The target is a bacterial MEKHLA domain-containing protein: MNAPHLTENEHRRIACIAESYARLTGRPLVADSDADPVEALWRAPMAIVAHGTEADPIFFFGNRTALVLFEMDFDEFRRLPSRFSAEPLLREERARLLERVTKNGIIADYAGVRISASGRRFRIANASVWNLTDRRGNAVGQAAAFSEWIEMTATT

The starting design is a helical minibinder of 86 residues: MSEEEFIVLVNKTGMRIWLLINKNNNPEEALEYVKEQLEEVDDDDKEEFLSEVIEIIEALIKSADPDKKEALEWALERAKELKEEL

Co-folded model of the target and the binder:
Amino acid sequence: MNAPHLTENEHRRIACIAESYARLTGRPLVADSDADPVEALWRAPMAIVAHGTEADPIFFFGNRTALVLFEMDFDEFRRLPSRFSAEPLLREERARLLERVTKNGIIADYAGVRISASGRRFRIANASVWNLTDRRGNAVGQAAAFSEWIEMTATT
Amino acid sequence: MSEEEFIVLVNKTGMRIWLLINKNNNPEEALEYVKEQLEEVDDDDKEEFLSEVIEIIEALIKSADPDKKEALEWALERAKELKEEL
Repeated sequence: MNAPHLTENEHRRIACIAESYARLTGRPLVADSDADPVEALWRAPMAIVAHGTEADPIFFFGNRTALVLFEMDFDEFRRLPSRFSAEPLLREERARLLERVTKNGIIADYAGVRISASGRRFRIANASVWNLTDRRGNAVGQAAAFSEWIEMTATT
Repeated sequence: MSEEEFIVLVNKTGMRIWLLINKNNNPEEALEYVKEQLEEVDDDDKEEFLSEVIEIIEALIKSADPDKKEALEWALERAKELKEEL
């Protein structure tokens, strides 16, 4: 799957994913890129996704690994409201998650069930979730990264 | 229908609507898919299901490319008509 063609503004927005992670943790999210952090995010061997600050957040990025997992191409994914890809958390769990991410900027133990374009359910584990800011501190959105998932059967 | 089953069905329907219109520009197939899923929904839940589908289409319209908005608006009106006919 080829890297998407991006405008300068899109590229800057996506670069915030890596920059915010490094700012929050002191460590790089992905291996160093010689020239382009967005290319490094795209090729990373983990799923990386991000949504904006809309009231019903829309994805603006999903890397190659995430797109294969969610069974979409980039243009499809970046128009998708993120809530369609996830089973909701219980209200109290969601509130506690939001409080931790707001207070600390990042968590690294998120688990939940995601839903692909074909309706496949898969459980992610040990996912990092962090708030995205630009260099001026303005909110850009929220990102998640994960390397572990288990396909779920239709046994419920 | 359990709450979990309902939520999965709504999300799957939303993703399918999005794929059929956004990728294939096929609002008629999207509507037929909605009708098929509606048949699987308990009578007591049909109105809520269509309300969720309507909200999905409204959200898609807000972010859609201009060349997809007409198809999404057509689907929106057809979904509203289905809800009125319940």

The target site mixes nonpolar residues (I58, M72, L80, P81, F84, P88, I115, A117) with acidic ones (D56, E71, E76, E87) and basic ones (R79, R83, R91). All structures and binding effects here are computed, not measured.

## Trial 1

What does L19Q+E55N do to the starting design?

Result: It gives a poorer predicted binder. Amides replace a leucine in helix 1 and an acid in helix 3. Neither design docks reliably, so contacts cannot explain the drop.

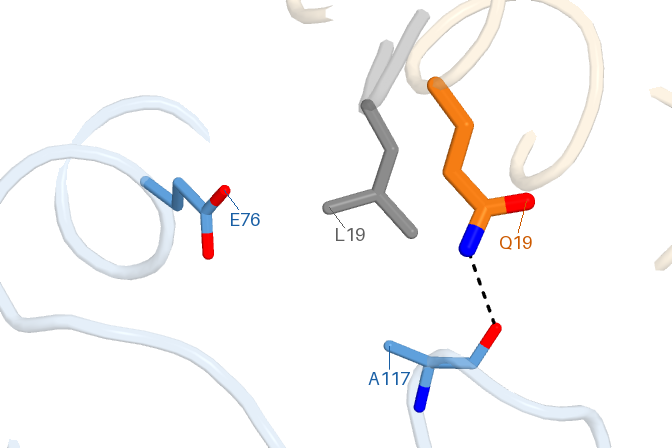
L19Q is shown with target E76 and A117, with the old side chain gray, the new one orange and target residues blue. Dashes in these pictures mark polar contacts in a single prediction; the text follows the consensus of the predictions, so the two can differ.

## Trial 2

How does M15V+L60R fare?

Result: This is a poorer predicted binder than the start. Helix 1 gets a shorter nonpolar side chain and helix 3 a positive charge, with placement still uncertain.

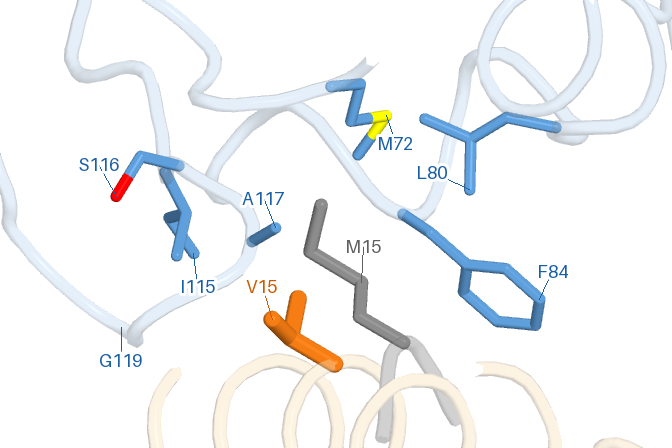
M15V is shown with target M72, L80, F84 and A117.

## Trial 3

What comes of A59T+L60Y?

Result: The pair makes a poorer predicted binder. Both edits add bulk and a hydroxyl to helix 3, but no dependable interface emerges.

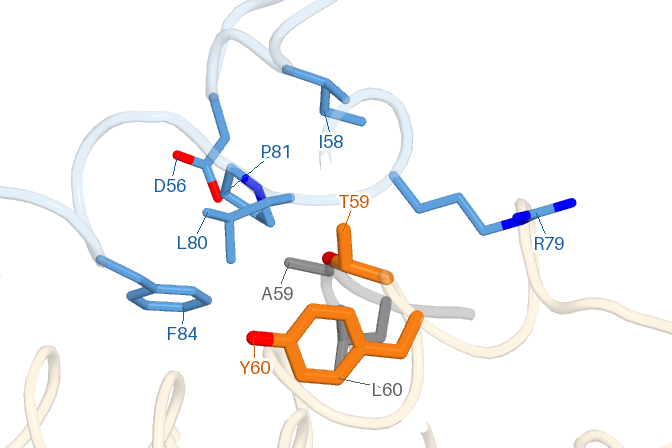
A59T+L60Y appears with target D56, I58, P81 and F84.

## Trial 4

What about N22D+L60Y+D65P?

Result: Again the variant is a poorer predicted binder. It adds an acid to helix 1, a ring to helix 3 and a rigid proline to a loop, without settling on the target.

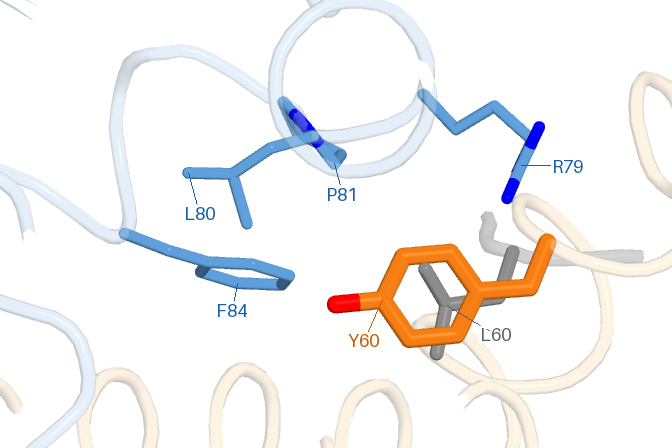
L60Y appears with target R79, L80, P81 and F84.

## Trial 5

How does V8H+W18K compare?

Result: It is a poorer predicted binder than the start. Two nonpolar positions in helix 1 turn polar, and the docking remains too uncertain to interpret.

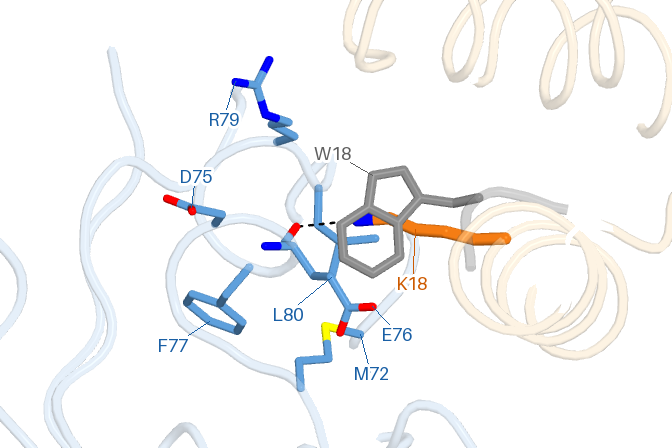
W18K is drawn with target M72, E76, R79 and L80.

## Trial 6

What follows from K23Q+E55Y?

Result: A poorer predicted binder emerges. Helices 1 and 3 each lose a charge, with no trustworthy contacts to compare. The start remains the current lead.

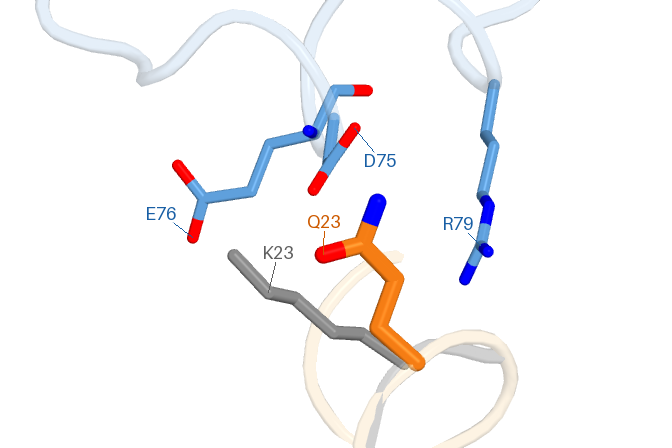
K23Q is drawn with target D75, E76 and R79, the old binder overlaid on the new pose.

## Trial 7

What does N11R do?

Result: It makes a far better predicted binder, which becomes the current lead. The complex is now well defined. From helix 1, binder R11 hydrogen-bonds to the backbone of target R83 and lies against target F84 and I115. Arginine's long stem and polar tip plausibly serve both roles, despite the nearby positive charge of R83.

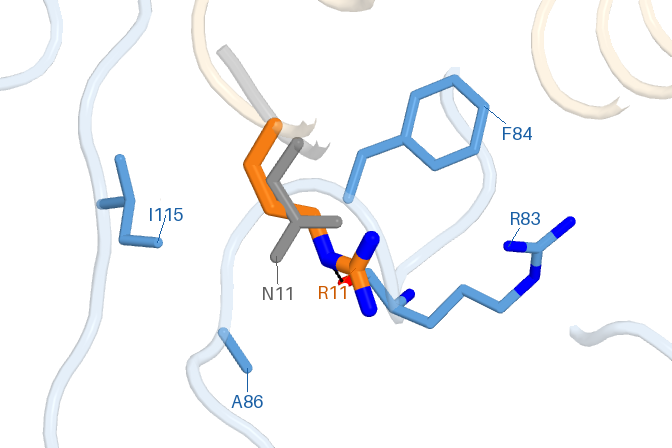
N11R is shown with target R83, F84, A86 and I115.

## Trial 8

What happens with K23R?

Result: The variant is a far poorer predicted binder. In helix 1, binder K23 only grazes target E76, whereas R23 forms a salt bridge with it and hydrogen-bonds to the backbone of target E71. Elsewhere, binder E4 loses its salt bridge to target R121, but the contacts do not clearly explain so large a drop.

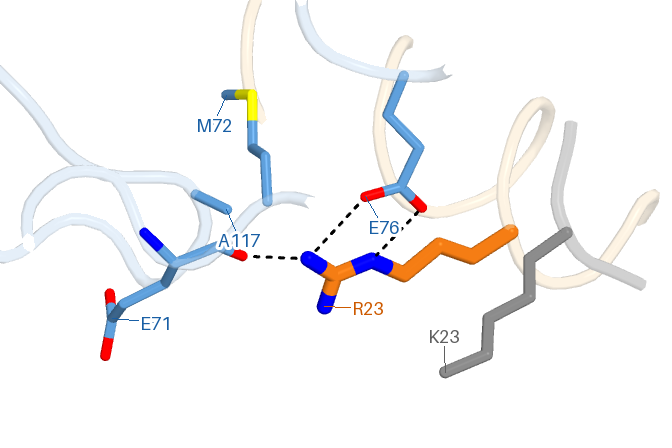
K23R is shown with target E71, M72, E76 and A117.

## Trial 9

How does R11E+M15V+S63W fare?

Result: It is a far poorer predicted binder, with no reliable placement. In the current lead, binder M15 nestles among target M72, L80, I115 and A117, while binder S63 hydrogen-bonds to the backbone of target R79. Shortening the first, enlarging the second or reversing the charge of binder R11 could each be responsible.

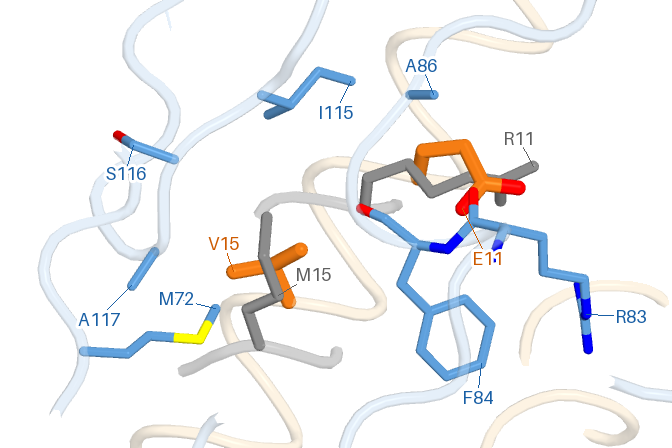
R11E+M15V appears with target M72, R83, F84 and I115.

## Trial 10

What comes of E5N+K12F+L60Q?

Result: These edits yield a far poorer predicted binder that no longer docks dependably. Beforehand, binder E5 touches target T155, binder K12 meets target S118 and G119, and binder L60 rests on target F84. Polar glutamine may suit that ring less than leucine does, though its effect is not isolated.

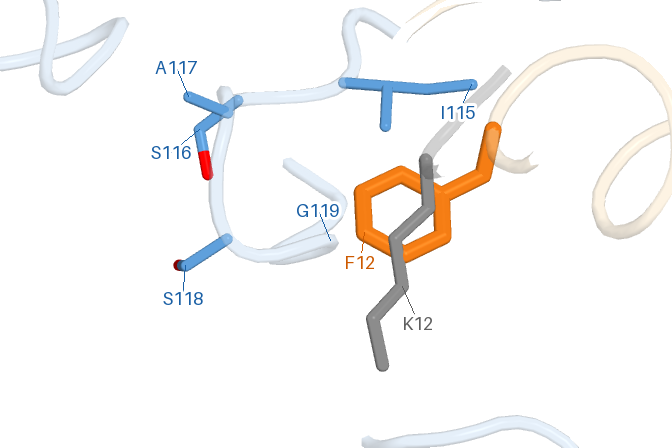
K12F appears with target I115, A117, S118 and G119.

## Trial 11

What about E4D+N22D+I56V?

Result: This is a far poorer predicted binder, and its placement is uncertain. Shorter side chains may cost binder E4 its salt bridge to target R121 and binder I56 its contact with target F84. N22D also puts an acid where asparagine touches target E76, possibly causing repulsion.

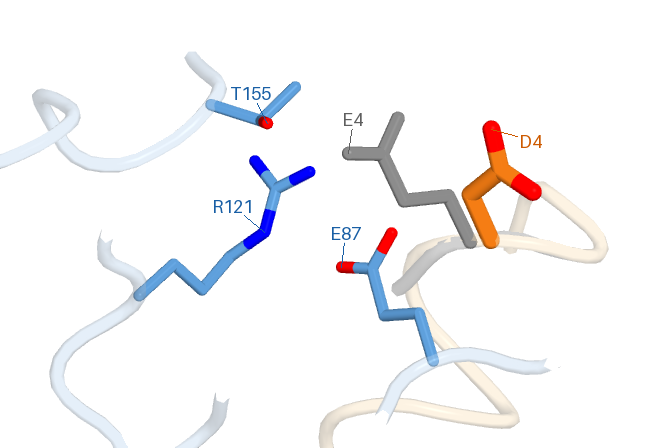
E4D is drawn with target E87, R121 and T155, the variant overlaid on the earlier design's pose.

## Trial 12

How does W18F+S63V+E77A compare?

Result: It is a poorer predicted binder than the current lead. Binder F18 adds contacts with target M72 and L80 but lacks tryptophan's hydrogen bond to the backbone of target E76. Binder V63 touches target I58 and R79 but loses serine's hydrogen bond. Position 77, in binder helix 4, has no steady partner either way. The salt bridge to target R121 also disappears, leaving no single clear cause.

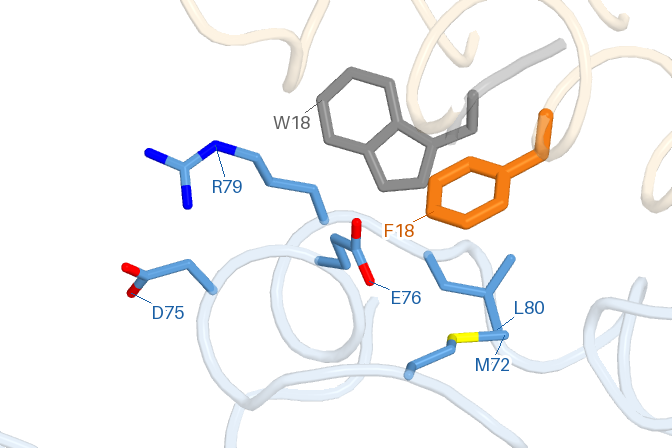
W18F is drawn with target M72, E76, R79 and L80.

## Trial 13

What follows from W18F+K23R+S63A?

Result: The combination is a better predicted binder and becomes the current lead. Binder F18 lies against target E76, R79 and L80, and binder R23 again bonds with target E71 and E76. Small binder A63 touches target I58 and R79, with a backbone hydrogen bond to the latter.

The binder shifts, bringing its V8 and R11 onto target P88 and parting its E4 from target E87 and R121. Since K23R alone is strongly unfavorable, its effect seems to depend on the accompanying edits.

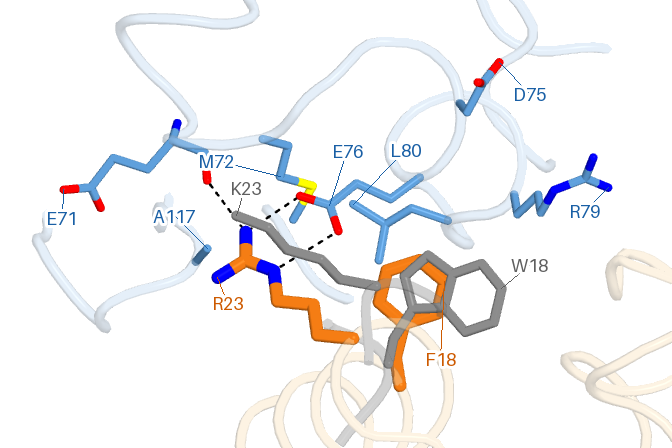
W18F+K23R is shown with target E71, E76, R79 and L80.

## Trial 14

What happens with N22M+A59T?

Result: A better predicted binder emerges and takes over as the current lead. Binder N22 only brushes target R79, whereas the longer M22 rests against it. Binder A59 scarcely reaches target D56, whereas T59 hydrogen-bonds to it and touches target I58, suiting threonine's mix of hydroxyl and methyl. Binder F18 gains target M72, while binder A63 leaves target I58. Either edit, or both, may drive the gain.

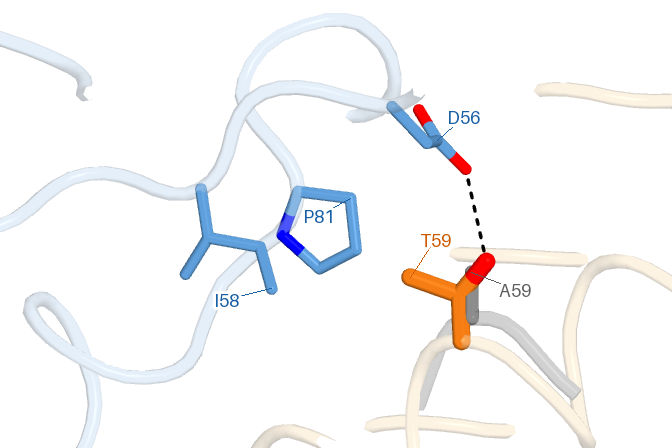
A59T is shown with target D56, I58 and P81.

## Trial 15

How does R11L+R23W+E52D fare?

Result: The variant is a far poorer predicted binder. Binder L11 touches target F84, E87 and I115, giving up arginine's contacts with target R83 and P88 and its hydrogen bond to the backbone of target A86. Binder W23 hydrogen-bonds to target E76 but loses the salt bridge and the bond to target E71. In helix 3, E52D removes a faint contact with target R83. The lost arginine interactions are a plausible cause.

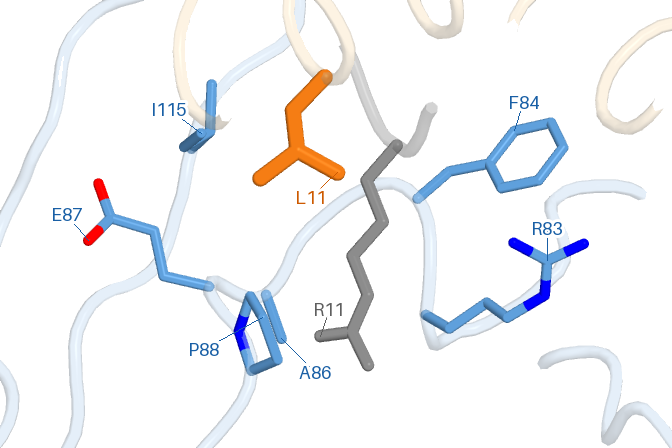
R11L appears with target R83, F84, A86, P88 and I115.

## Trial 16

What does R11N do?

Result: It gives about as good a predicted binder, and the current lead keeps R11. Binder N11 hydrogen-bonds to the backbone and side chain of target R83, in place of arginine's bond to target A86. With the later edits present, the interface apparently depends less on this arginine.

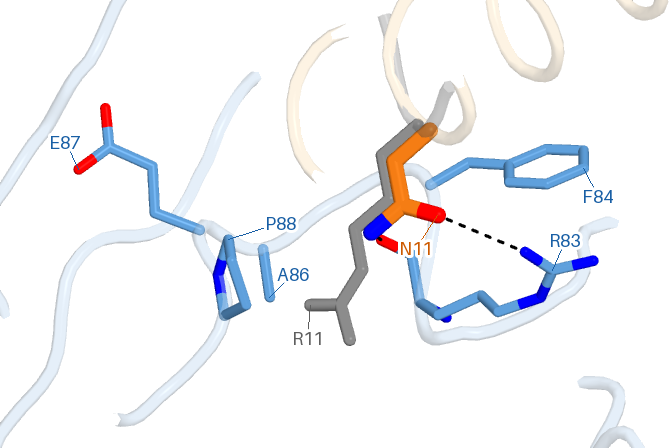
R11N appears with target R83, F84, A86 and P88.

## What does this target want?

The best design comes from trial 14. It carries N11R+W18F+N22M+K23R+A59T+S63A and is a far better predicted binder than the start, with a confidently modelled interface.

Its sequence is: MSEEEFIVLVRKTGMRIFLLIMRNNNPEEALEYVKEQLEEVDDDDKEEFLSEVIEIIETLIKAADPDKKEALEWALERAKELKEEL

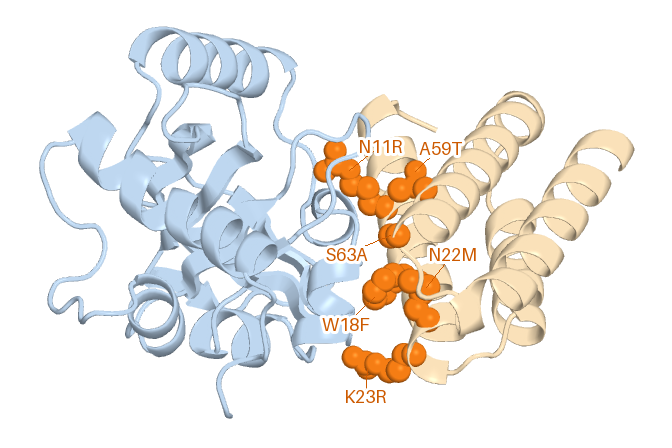
The final complex shows the target in pale blue and the binder in pale orange, with side chains that differ from the start as orange spheres.

The predictions favor a nonpolar face on binder helix 1. Its flexible M15 and aromatic F18 together cover target M72, L80, F84 and A117, its I7 and V8 meet target P88, and its M22 lies against target R79. In helix 3, binder I56 and L60 meet target F84 and P81, with a small alanine at 63 beside target R79.

Polar contacts complete the modelled interface. Binder T59 hydrogen-bonds to target D56, and binder E3, R23 and D65 form salt bridges with target R91, E76 and R79, respectively. Binder position 11 favors a side chain that can hydrogen-bond to the target backbone: arginine is decisive early, though asparagine serves about equally in the final design.

The predictions disfavor K23R without its companion edits, as well as variants with valine at binder position 15, an acid at 11 or 22, a polar replacement for L60, or more bulk at 63. Those latter changes appear only alongside others, so each warning is tentative.